# Nanobody variants against a DUF7716 domain-containing protein

Target, a bacterial DUF7716 domain-containing protein: MIKFIGIKNLIDSKENLSDYGFIYTLRNDDVETREGLLKCTFLLPENENDELLIESNKDYKNWLESPTFTDVVNNYMENHSDAATHSLINAVLHYWNHDDFLD

Starting nanobody, numbered sequentially along its chain: EVQLLESGGGLVQPGGSLRLSCAASGFTISKHQMSWVRQAPGKGPEWVSGIYHFSGITYYADSVQGRFTISRDNSKNTLYLQMNSLRAEDTAVYYCARVKFAGSFLGKVTVEIVSRGQGTLVTVSS

The two are predicted to dock like this:
């Protein structure tokens, strides 16, 4: 199980995330605000045992898929060469709320 | 309006090959998750293969890994499925679909179908 505390660390590691599947958070984590995302625990399963643990444990919830998260960040950066972390977080929240990329 | 038009299905012998096409209109396929989903007679839908947004990362059901290749041509807004080494159990109606990932458990992927085409029938039979 790979962990990232806060979305900034997840953004910084985007090129090393899984090729498919969900990024997970703790069930009580707030994924709908910037402040919440800065405090979230992001979890990525590395093997079948991790997948079984997540499936059997009500303390986890799914969030974005790893490649979708990477594409949201990369698409915004491609359109905004000097994107600050807060703007990248806003692009992620936009996708979460609208199923559409912020250009 | 979103439209997906599958083509390329037909009758083929075991060990044969087919290439399915899906012409998309009303949206840009490289901005969405796209999949092929199949439904055999008397069975529920089975996810076959997916391709991600701009990255174009591809992934496959274990049952088709190494035999099927999903691809797209963004200039034609068209999705493809190259099917090689076909087997009788590959017989199904194949749907091109805009999807969201719904889960994965022990290598079995489930998707939520946002929209799909009418399907194209693939029959693998001697």
């Amino acid at each position: 199980m790979i962990k990232f505390i806060g979305i900034k660390n997840l953004i910084d590691s985007k090129e090393n995330l899984s090729d498919y599947g969900f990024i997970y958070t703790l069930r009580n984590d707030d994924v709908e605000t910037r402040e919440g995302l800065l405090k979230c625990t992001f979890l990525l399963p590395e093997n079948e045992n991790d997948e079984l643990l997540i499936e059997s444990n009500k303390d986890y919830k799914n969030w974005l898929e790893s490649p979708t998260f990477t594409d949201v960040v990369n698409n915004y950066m491609e359109n905004h060469s000097d994107a600050a972390t807060h703007s990248l977080i806003n692009a992620v929240l936009h996708y979460w709320n609208h199923d559409d990329f912020l250009d | 309006e979103v439209q997906l038009l599958e083509s390329g299905g037909g009758l083929v012998q075991p060990g044969g090959s087919l290439r399915l096409s899906c012409a998309a209109s009303g949206f840009t396929i490289s901005k969405h998750q796209m999949s092929w989903v199949r439904q055999a007679p008397g069975k529920g839908p089975e996810w076959v293969s997916g391709i991600y947004h701009f990255s174009g990362i591809t992934y496959y059901a274990d049952s088709v890994q190494g035999r099927f290749t999903i691809s797209r041509d963004n200039s034609k807004n068209t999705l493809y499925l190259q099917m090689n080494s076909l087997r009788a159990e590959d017989t199904a109606v194949y749907y091109c679909a805009r999807v969201k990932f719904a889960g994965s458990f022990l290598g079995k992927v489930t998707v939520e179908i946002v929209s799909r085409g009418q399907g194209t029938l693939v029959t693998v039979s001697s």

Every structure and change in binding described here came from a computational model judging predicted interfaces, and none was measured.

## The CDR loops

The first candidate, S55→Y + K100→M, was predicted to bind worse than the start. It put a large aromatic in the binder's CDR2 and removed a positive charge from CDR3. Neither design could be placed reliably on the target, so contacts could not explain the result.

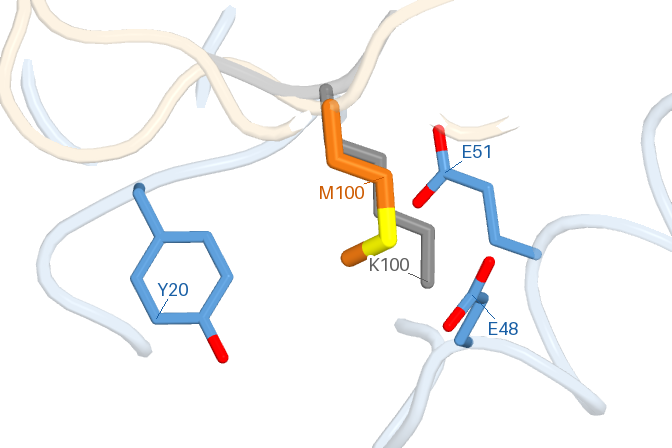
K100→M near target Y20, E48 and E51, with the old binder laid onto the new pose (old side chain gray, new one orange, target residues blue). These views use one predicted model apiece and draw its polar contacts as dashes; the description keeps to bonds found in a majority of the models.

With Y52→L + S55→R, predicted affinity decreased. CDR2 lost an aromatic ring and gained a long, charged side chain, and the binder's position remained uncertain.

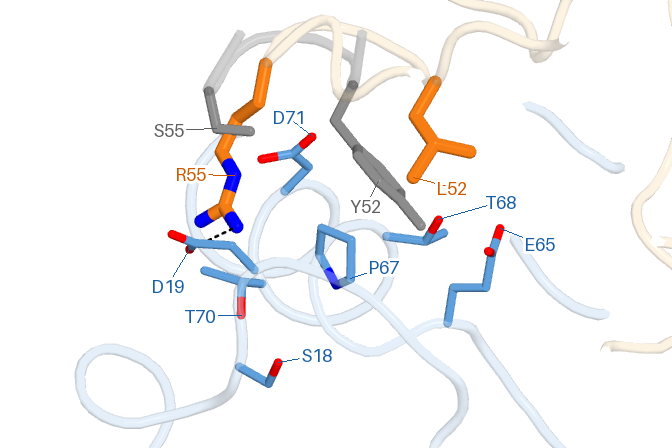
Y52→L + S55→R with target S18, D19, E65, P67, T68, T70 and D71.

F105→I gave a predicted loss. It exchanged a CDR3 ring for a smaller, branched hydrophobe, again without a dependable pose to interpret.

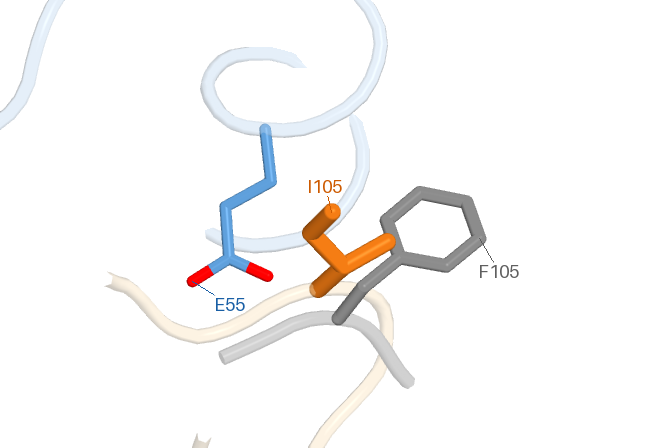
F105→I near target E55, with the old binder laid onto the new pose.

Y52→N + Y59→V made the nanobody less likely to bind, by the model. Two CDR2 tyrosines gave way to smaller residues, but the complex was too uncertain to show what either had contributed.

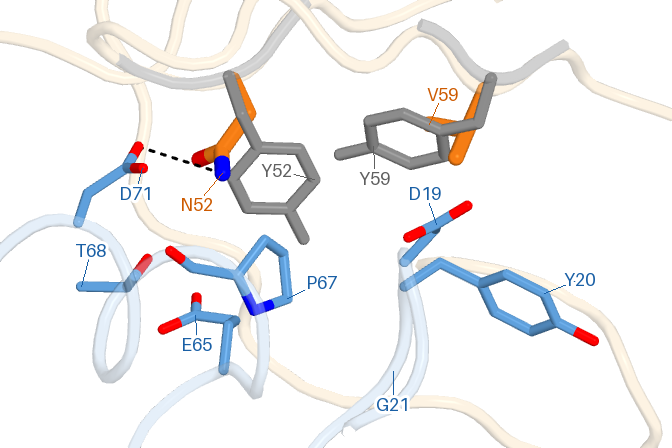
Y52→N + Y59→V with target D19, Y20, G21, E65, P67, T68 and D71.

The predicted effect of Q33→S + F105→I was negative. Shortening a polar CDR1 side chain alongside the CDR3 replacement still left the pose unresolved, and the start remained the best design so far.

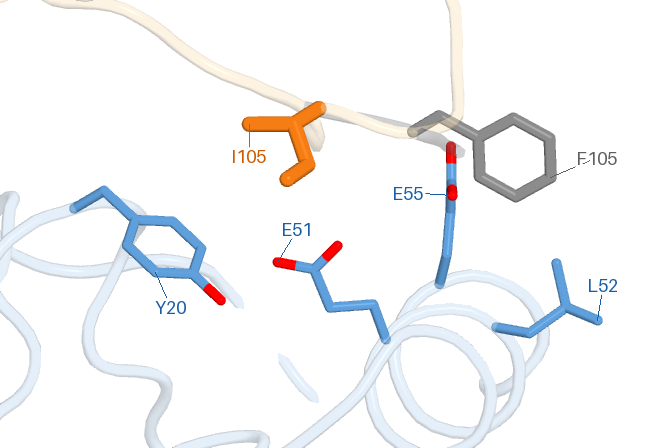
F105→I with target Y20, E51, L52 and E55.

K31→R produced a large predicted gain and was carried forward. The model now placed the binder with confidence, and R31 in CDR1 formed salt bridges with target D100 and D103 while resting against target F101. Lysine carries the same charge, so the advantage probably came from arginine's shape: its broad, flat guanidinium group can engage more than one carboxylate and lie against an aromatic ring.

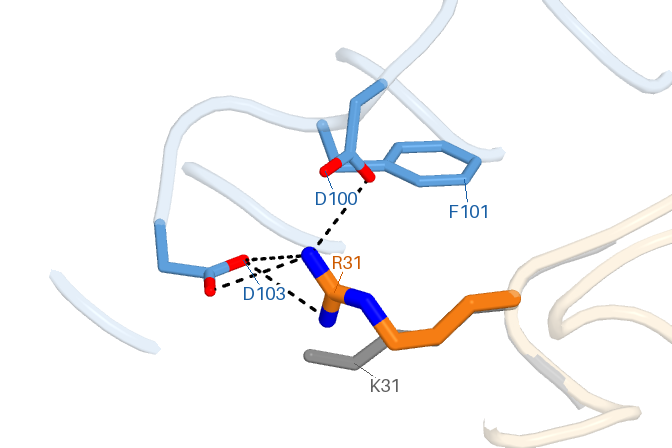
K31→R with target D100, F101 and D103.

## CDR2 and CDR3 along the target's strands and helices

A102→T left predicted affinity about the same and was not kept. Like alanine, threonine at this CDR3 position only grazed target strand residues F22 and N62. A new hydrogen bond from the backbone of binder L106 to target E51 brought no evident benefit.

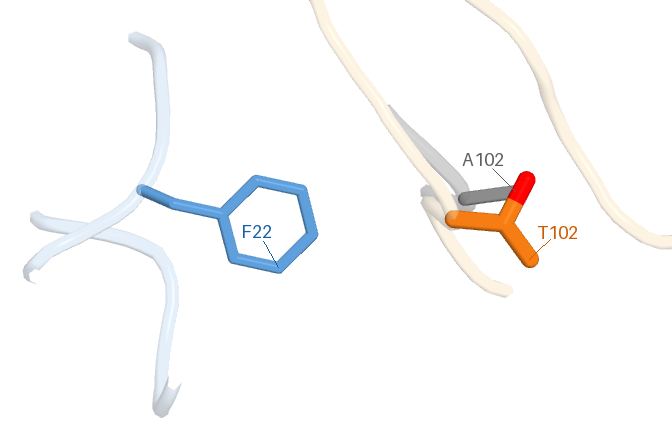
A102→T beside target F22.

The candidate S55→R + G107→Y was predicted to bind worse. Binder S55 had made a backbone hydrogen bond to target D71. Arginine formed salt bridges with target D19 and D71, lay against target P67 and hydrogen-bonded to its backbone. Binder position 107 stayed peripheral, brushing target L52 instead of E48. The pose shifted, however: binder Q33 gained a hydrogen bond to target T68, but binder Y52 and I57 lost their packing on target Y20 and P67, and binder F54 lost its backbone bond to target D71. The new charge pairs may not have repaid this disturbance of CDR2.

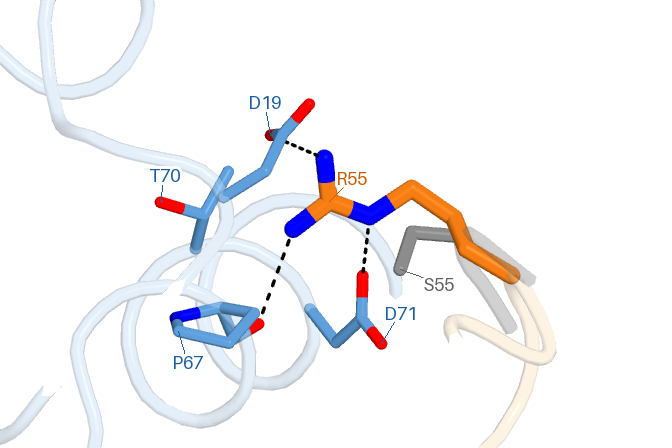
S55→R with target D19, P67, T70 and D71.

A102→Y caused a large predicted loss. Where alanine had made little contact, tyrosine formed a backbone hydrogen bond to target N62, and binder Q33, H53 and S104 picked up contacts too. Binder Y52, though, again lost its packing against target Y20. The bulky ring may have forced an unfavorable rearrangement, but the contacts did not explain so large a drop.

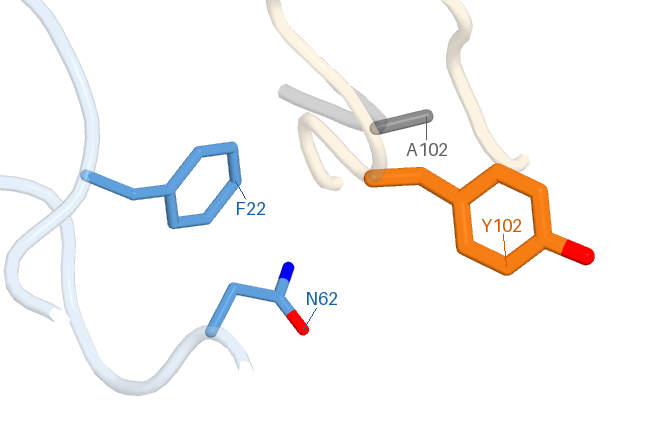
A102→Y with target F22 and N62.

Predicted affinity decreased sharply with H53→W + F54→T. In CDR2, H53 had packed against target T68 and F101 and hydrogen-bonded to target Y95. Binder F54 had covered target D71, N75 and F101, with its backbone bonded to D71. No reliable pose remained afterward. Tryptophan may have crowded the site, or threonine may have left it underfilled, and the paired change could not separate the two.

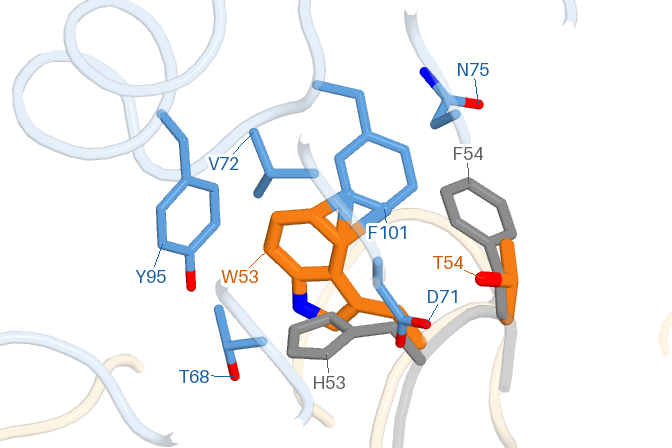
H53→W + F54→T with target T68, D71, V72, N75, Y95 and F101.

## The target's acidic loop and the surface around its F22

R31→F made binding far less likely, by the model. The binder gave up its salt bridges to target D100 and D103 and could no longer be placed with confidence. A ring could in principle still pack against target F101, so the result suggested that packing alone was not enough here.

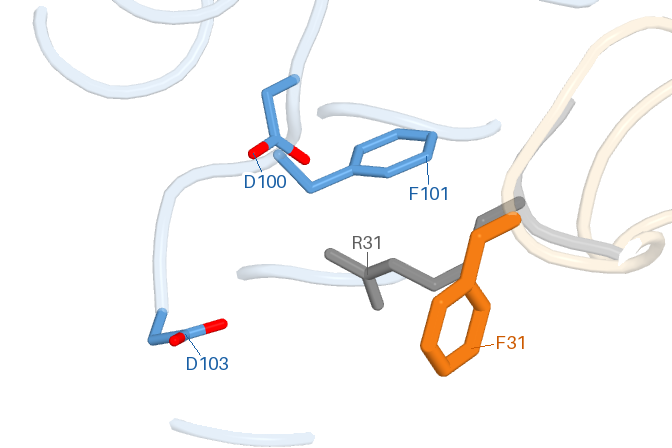
R31→F with target D100, F101 and D103.

F101→L, in the binder's CDR3, increased predicted affinity and joined R31 in the best design so far. Leucine kept the phenylalanine's contacts with target F22 and E65 and also reached target G21. Farther along the loop, binder F105 gained packing against target E51, and the backbone of binder L106 hydrogen-bonded to that same glutamate. The smaller hydrophobe may have let CDR3 settle more closely.

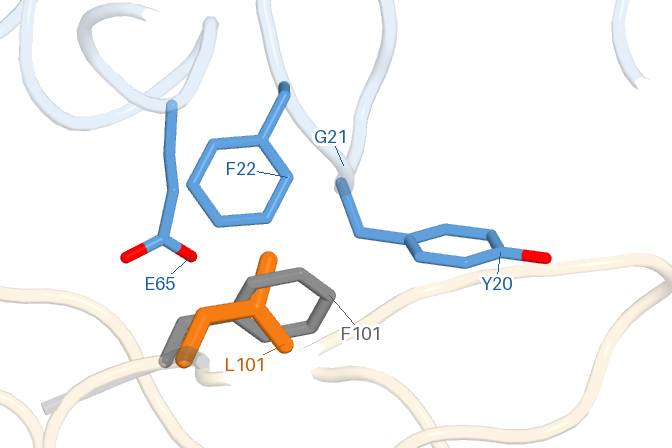
Binder F101→L with target Y20, G21, F22 and E65.

R31→G + Y59→L had a strongly negative predicted effect. It removed both the arginine that held target D100, F101 and D103 and the CDR2 tyrosine that lay against target Y20, and the pose became uncertain. The arginine was a likely cause, given R31→F, but the tyrosine's share was not isolated.

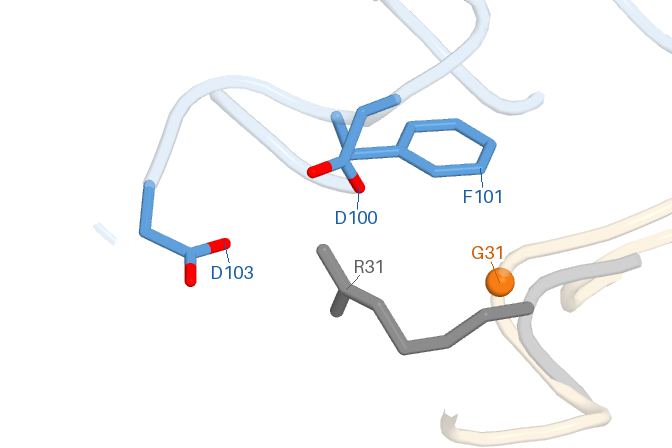
R31→G with target D100, F101 and D103.

With F54→H, the nanobody was predicted to bind far worse. Histidine retained the backbone bond to target D71 and the packing on target N75 and F101, and added a hydrogen bond to N75, but no longer packed against D71. Elsewhere, CDR3 gained some contacts while binder L101 lost target G21. This site seemed to favor a nonpolar side chain over an extra hydrogen bond.

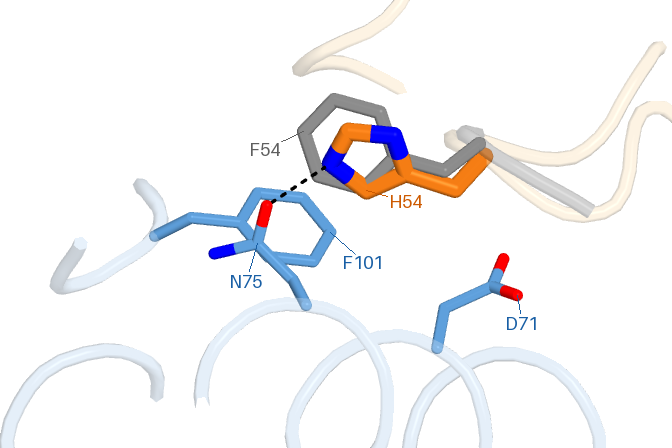
F54→H with target D71, N75 and F101.

A large predicted loss followed K100→P. The binder's lysine had formed a salt bridge with target D99, and with proline the model found no dependable placement. Proline both removes the charge and restricts the backbone, so either effect could have unsettled CDR3.

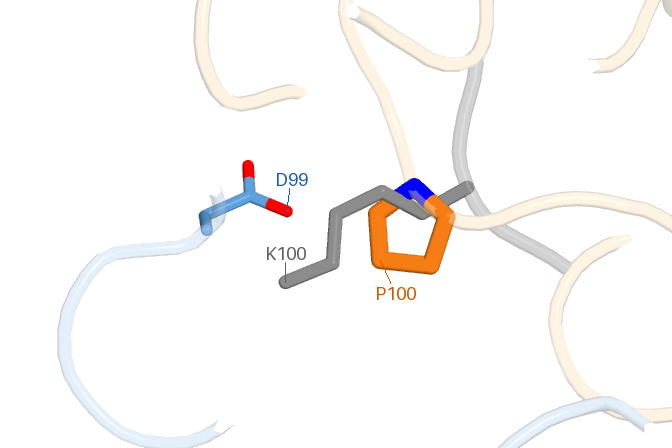
K100→P beside target D99.

H53→G + F54→L made little difference to predicted binding and was not carried forward. Glycine gave up the histidine's packing and its hydrogen bond to target Y95, and only skimmed target D71. Leucine preserved the phenylalanine's contacts with target D71, N75 and F101, while binder R98 gained a salt bridge to target D99. The histidine thus appeared dispensable in this combination, although gains and losses could have canceled.

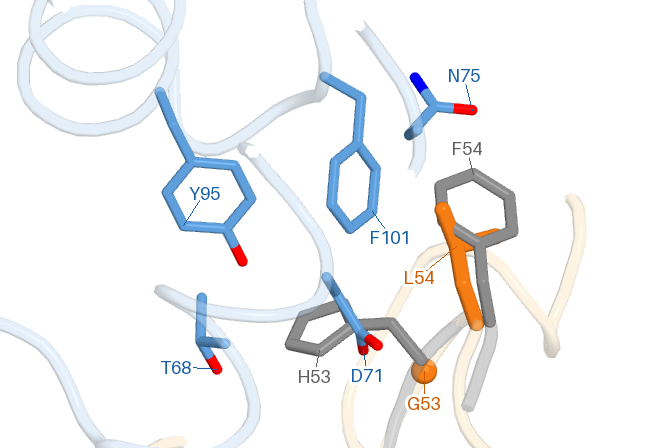
H53→G + F54→L with target T68, D71, N75, Y95 and F101.

## The middle of CDR3 and position 54 of CDR2

A102→T + F105→I gave a predicted gain and became the best design so far. Where alanine had only brushed target F22, threonine made a backbone hydrogen bond to target N62. Isoleucine kept the packing against target helix residues E51 and E55 but lost L52. Binder Y52 gained a hydrogen bond to the backbone of target G21, as binder L101 lost its packing there. In earlier backgrounds, A102→T alone had been neutral and F105→I unfavorable, so the benefit may have depended on their pairing or on the replacements already kept.

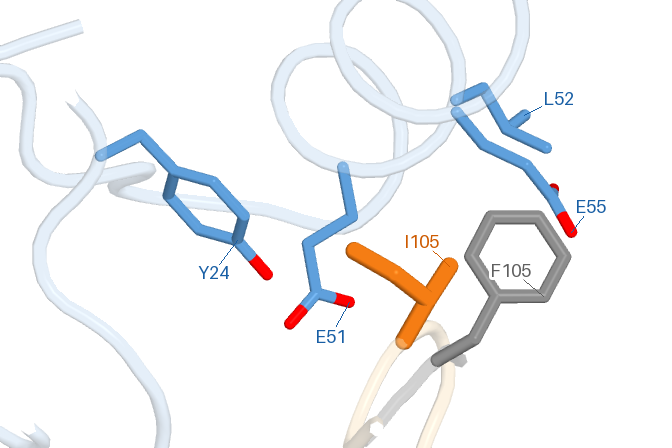
F105→I with target Y24, E51, L52 and E55.

F54→M decreased predicted affinity. Methionine made the same backbone bond to target D71 and touched the same target residues, D71, N75 and F101, so the contacts did not explain the loss. A flexible chain may fit this surface less well than a rigid ring.

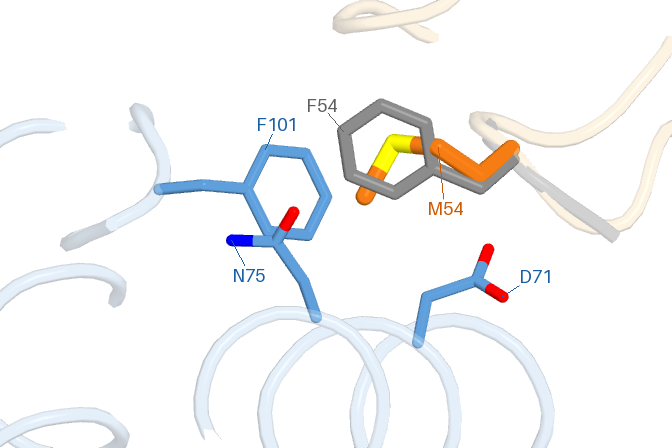
F54→M with target D71, N75 and F101.

The predicted effect of S104→T was roughly neutral, and serine was retained. This CDR3 serine had lightly touched target Y20, G21, F22, Y24 and E51. Threonine, with its extra methyl group, packed against Y20, G21 and F22, but the closer contact brought no clear advantage.

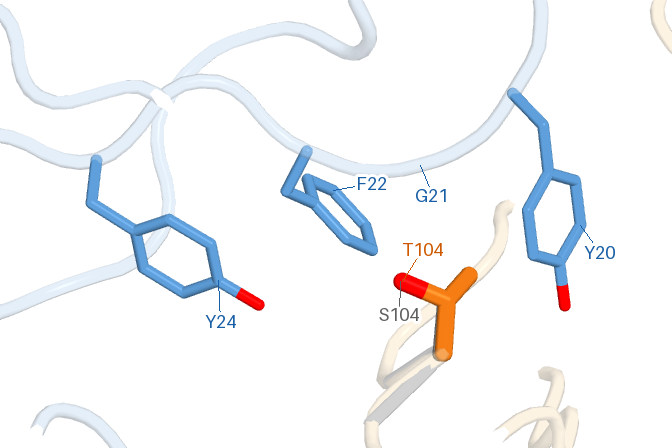
S104→T with target Y20, G21, F22 and Y24.

## The whole interface

The best design overall carried K31→R + F101→L + A102→T + F105→I. It had a confidently modelled interface and was predicted to bind far better than the start.

Its sequence: EVQLLESGGGLVQPGGSLRLSCAASGFTISRHQMSWVRQAPGKGPEWVSGIYHFSGITYYADSVQGRFTISRDNSKNTLYLQMNSLRAEDTAVYYCARVKLTGSILGKVTVEIVSRGQGTLVTVSS

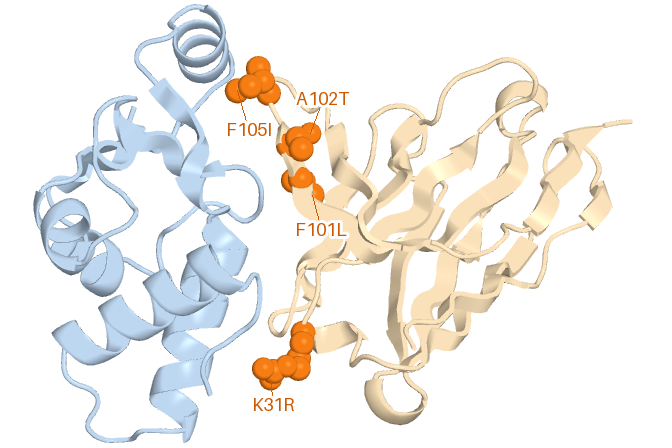
The final complex, with the target pale blue, the binder pale orange and side chains that differ from the start as orange spheres.

The predictions most clearly favored arginine at binder position 31, facing target D100, F101 and D103. They also favored keeping binder K100 beside target D99. In CDR2, they favored phenylalanine at position 54 against target D71, N75 and F101, with leucine tolerated alongside H53→G. Binder Y52, S55, I57 and Y59 lined the surface around target Y20, P67 and D71, though none was tested alone. In CDR3, the preference was for medium-sized side chains: leucine at 101 against target F22 and E65, and threonine at 102 near target N62 together with isoleucine at 105 on target E51 and E55.

On the binder, the predictions argued against giving up R31, and against histidine or methionine at 54, proline at 100 and tyrosine at 102. They also favored leaving the CDR2 packing intact, since candidates that disturbed it often fared worse despite new hydrogen bonds or salt bridges.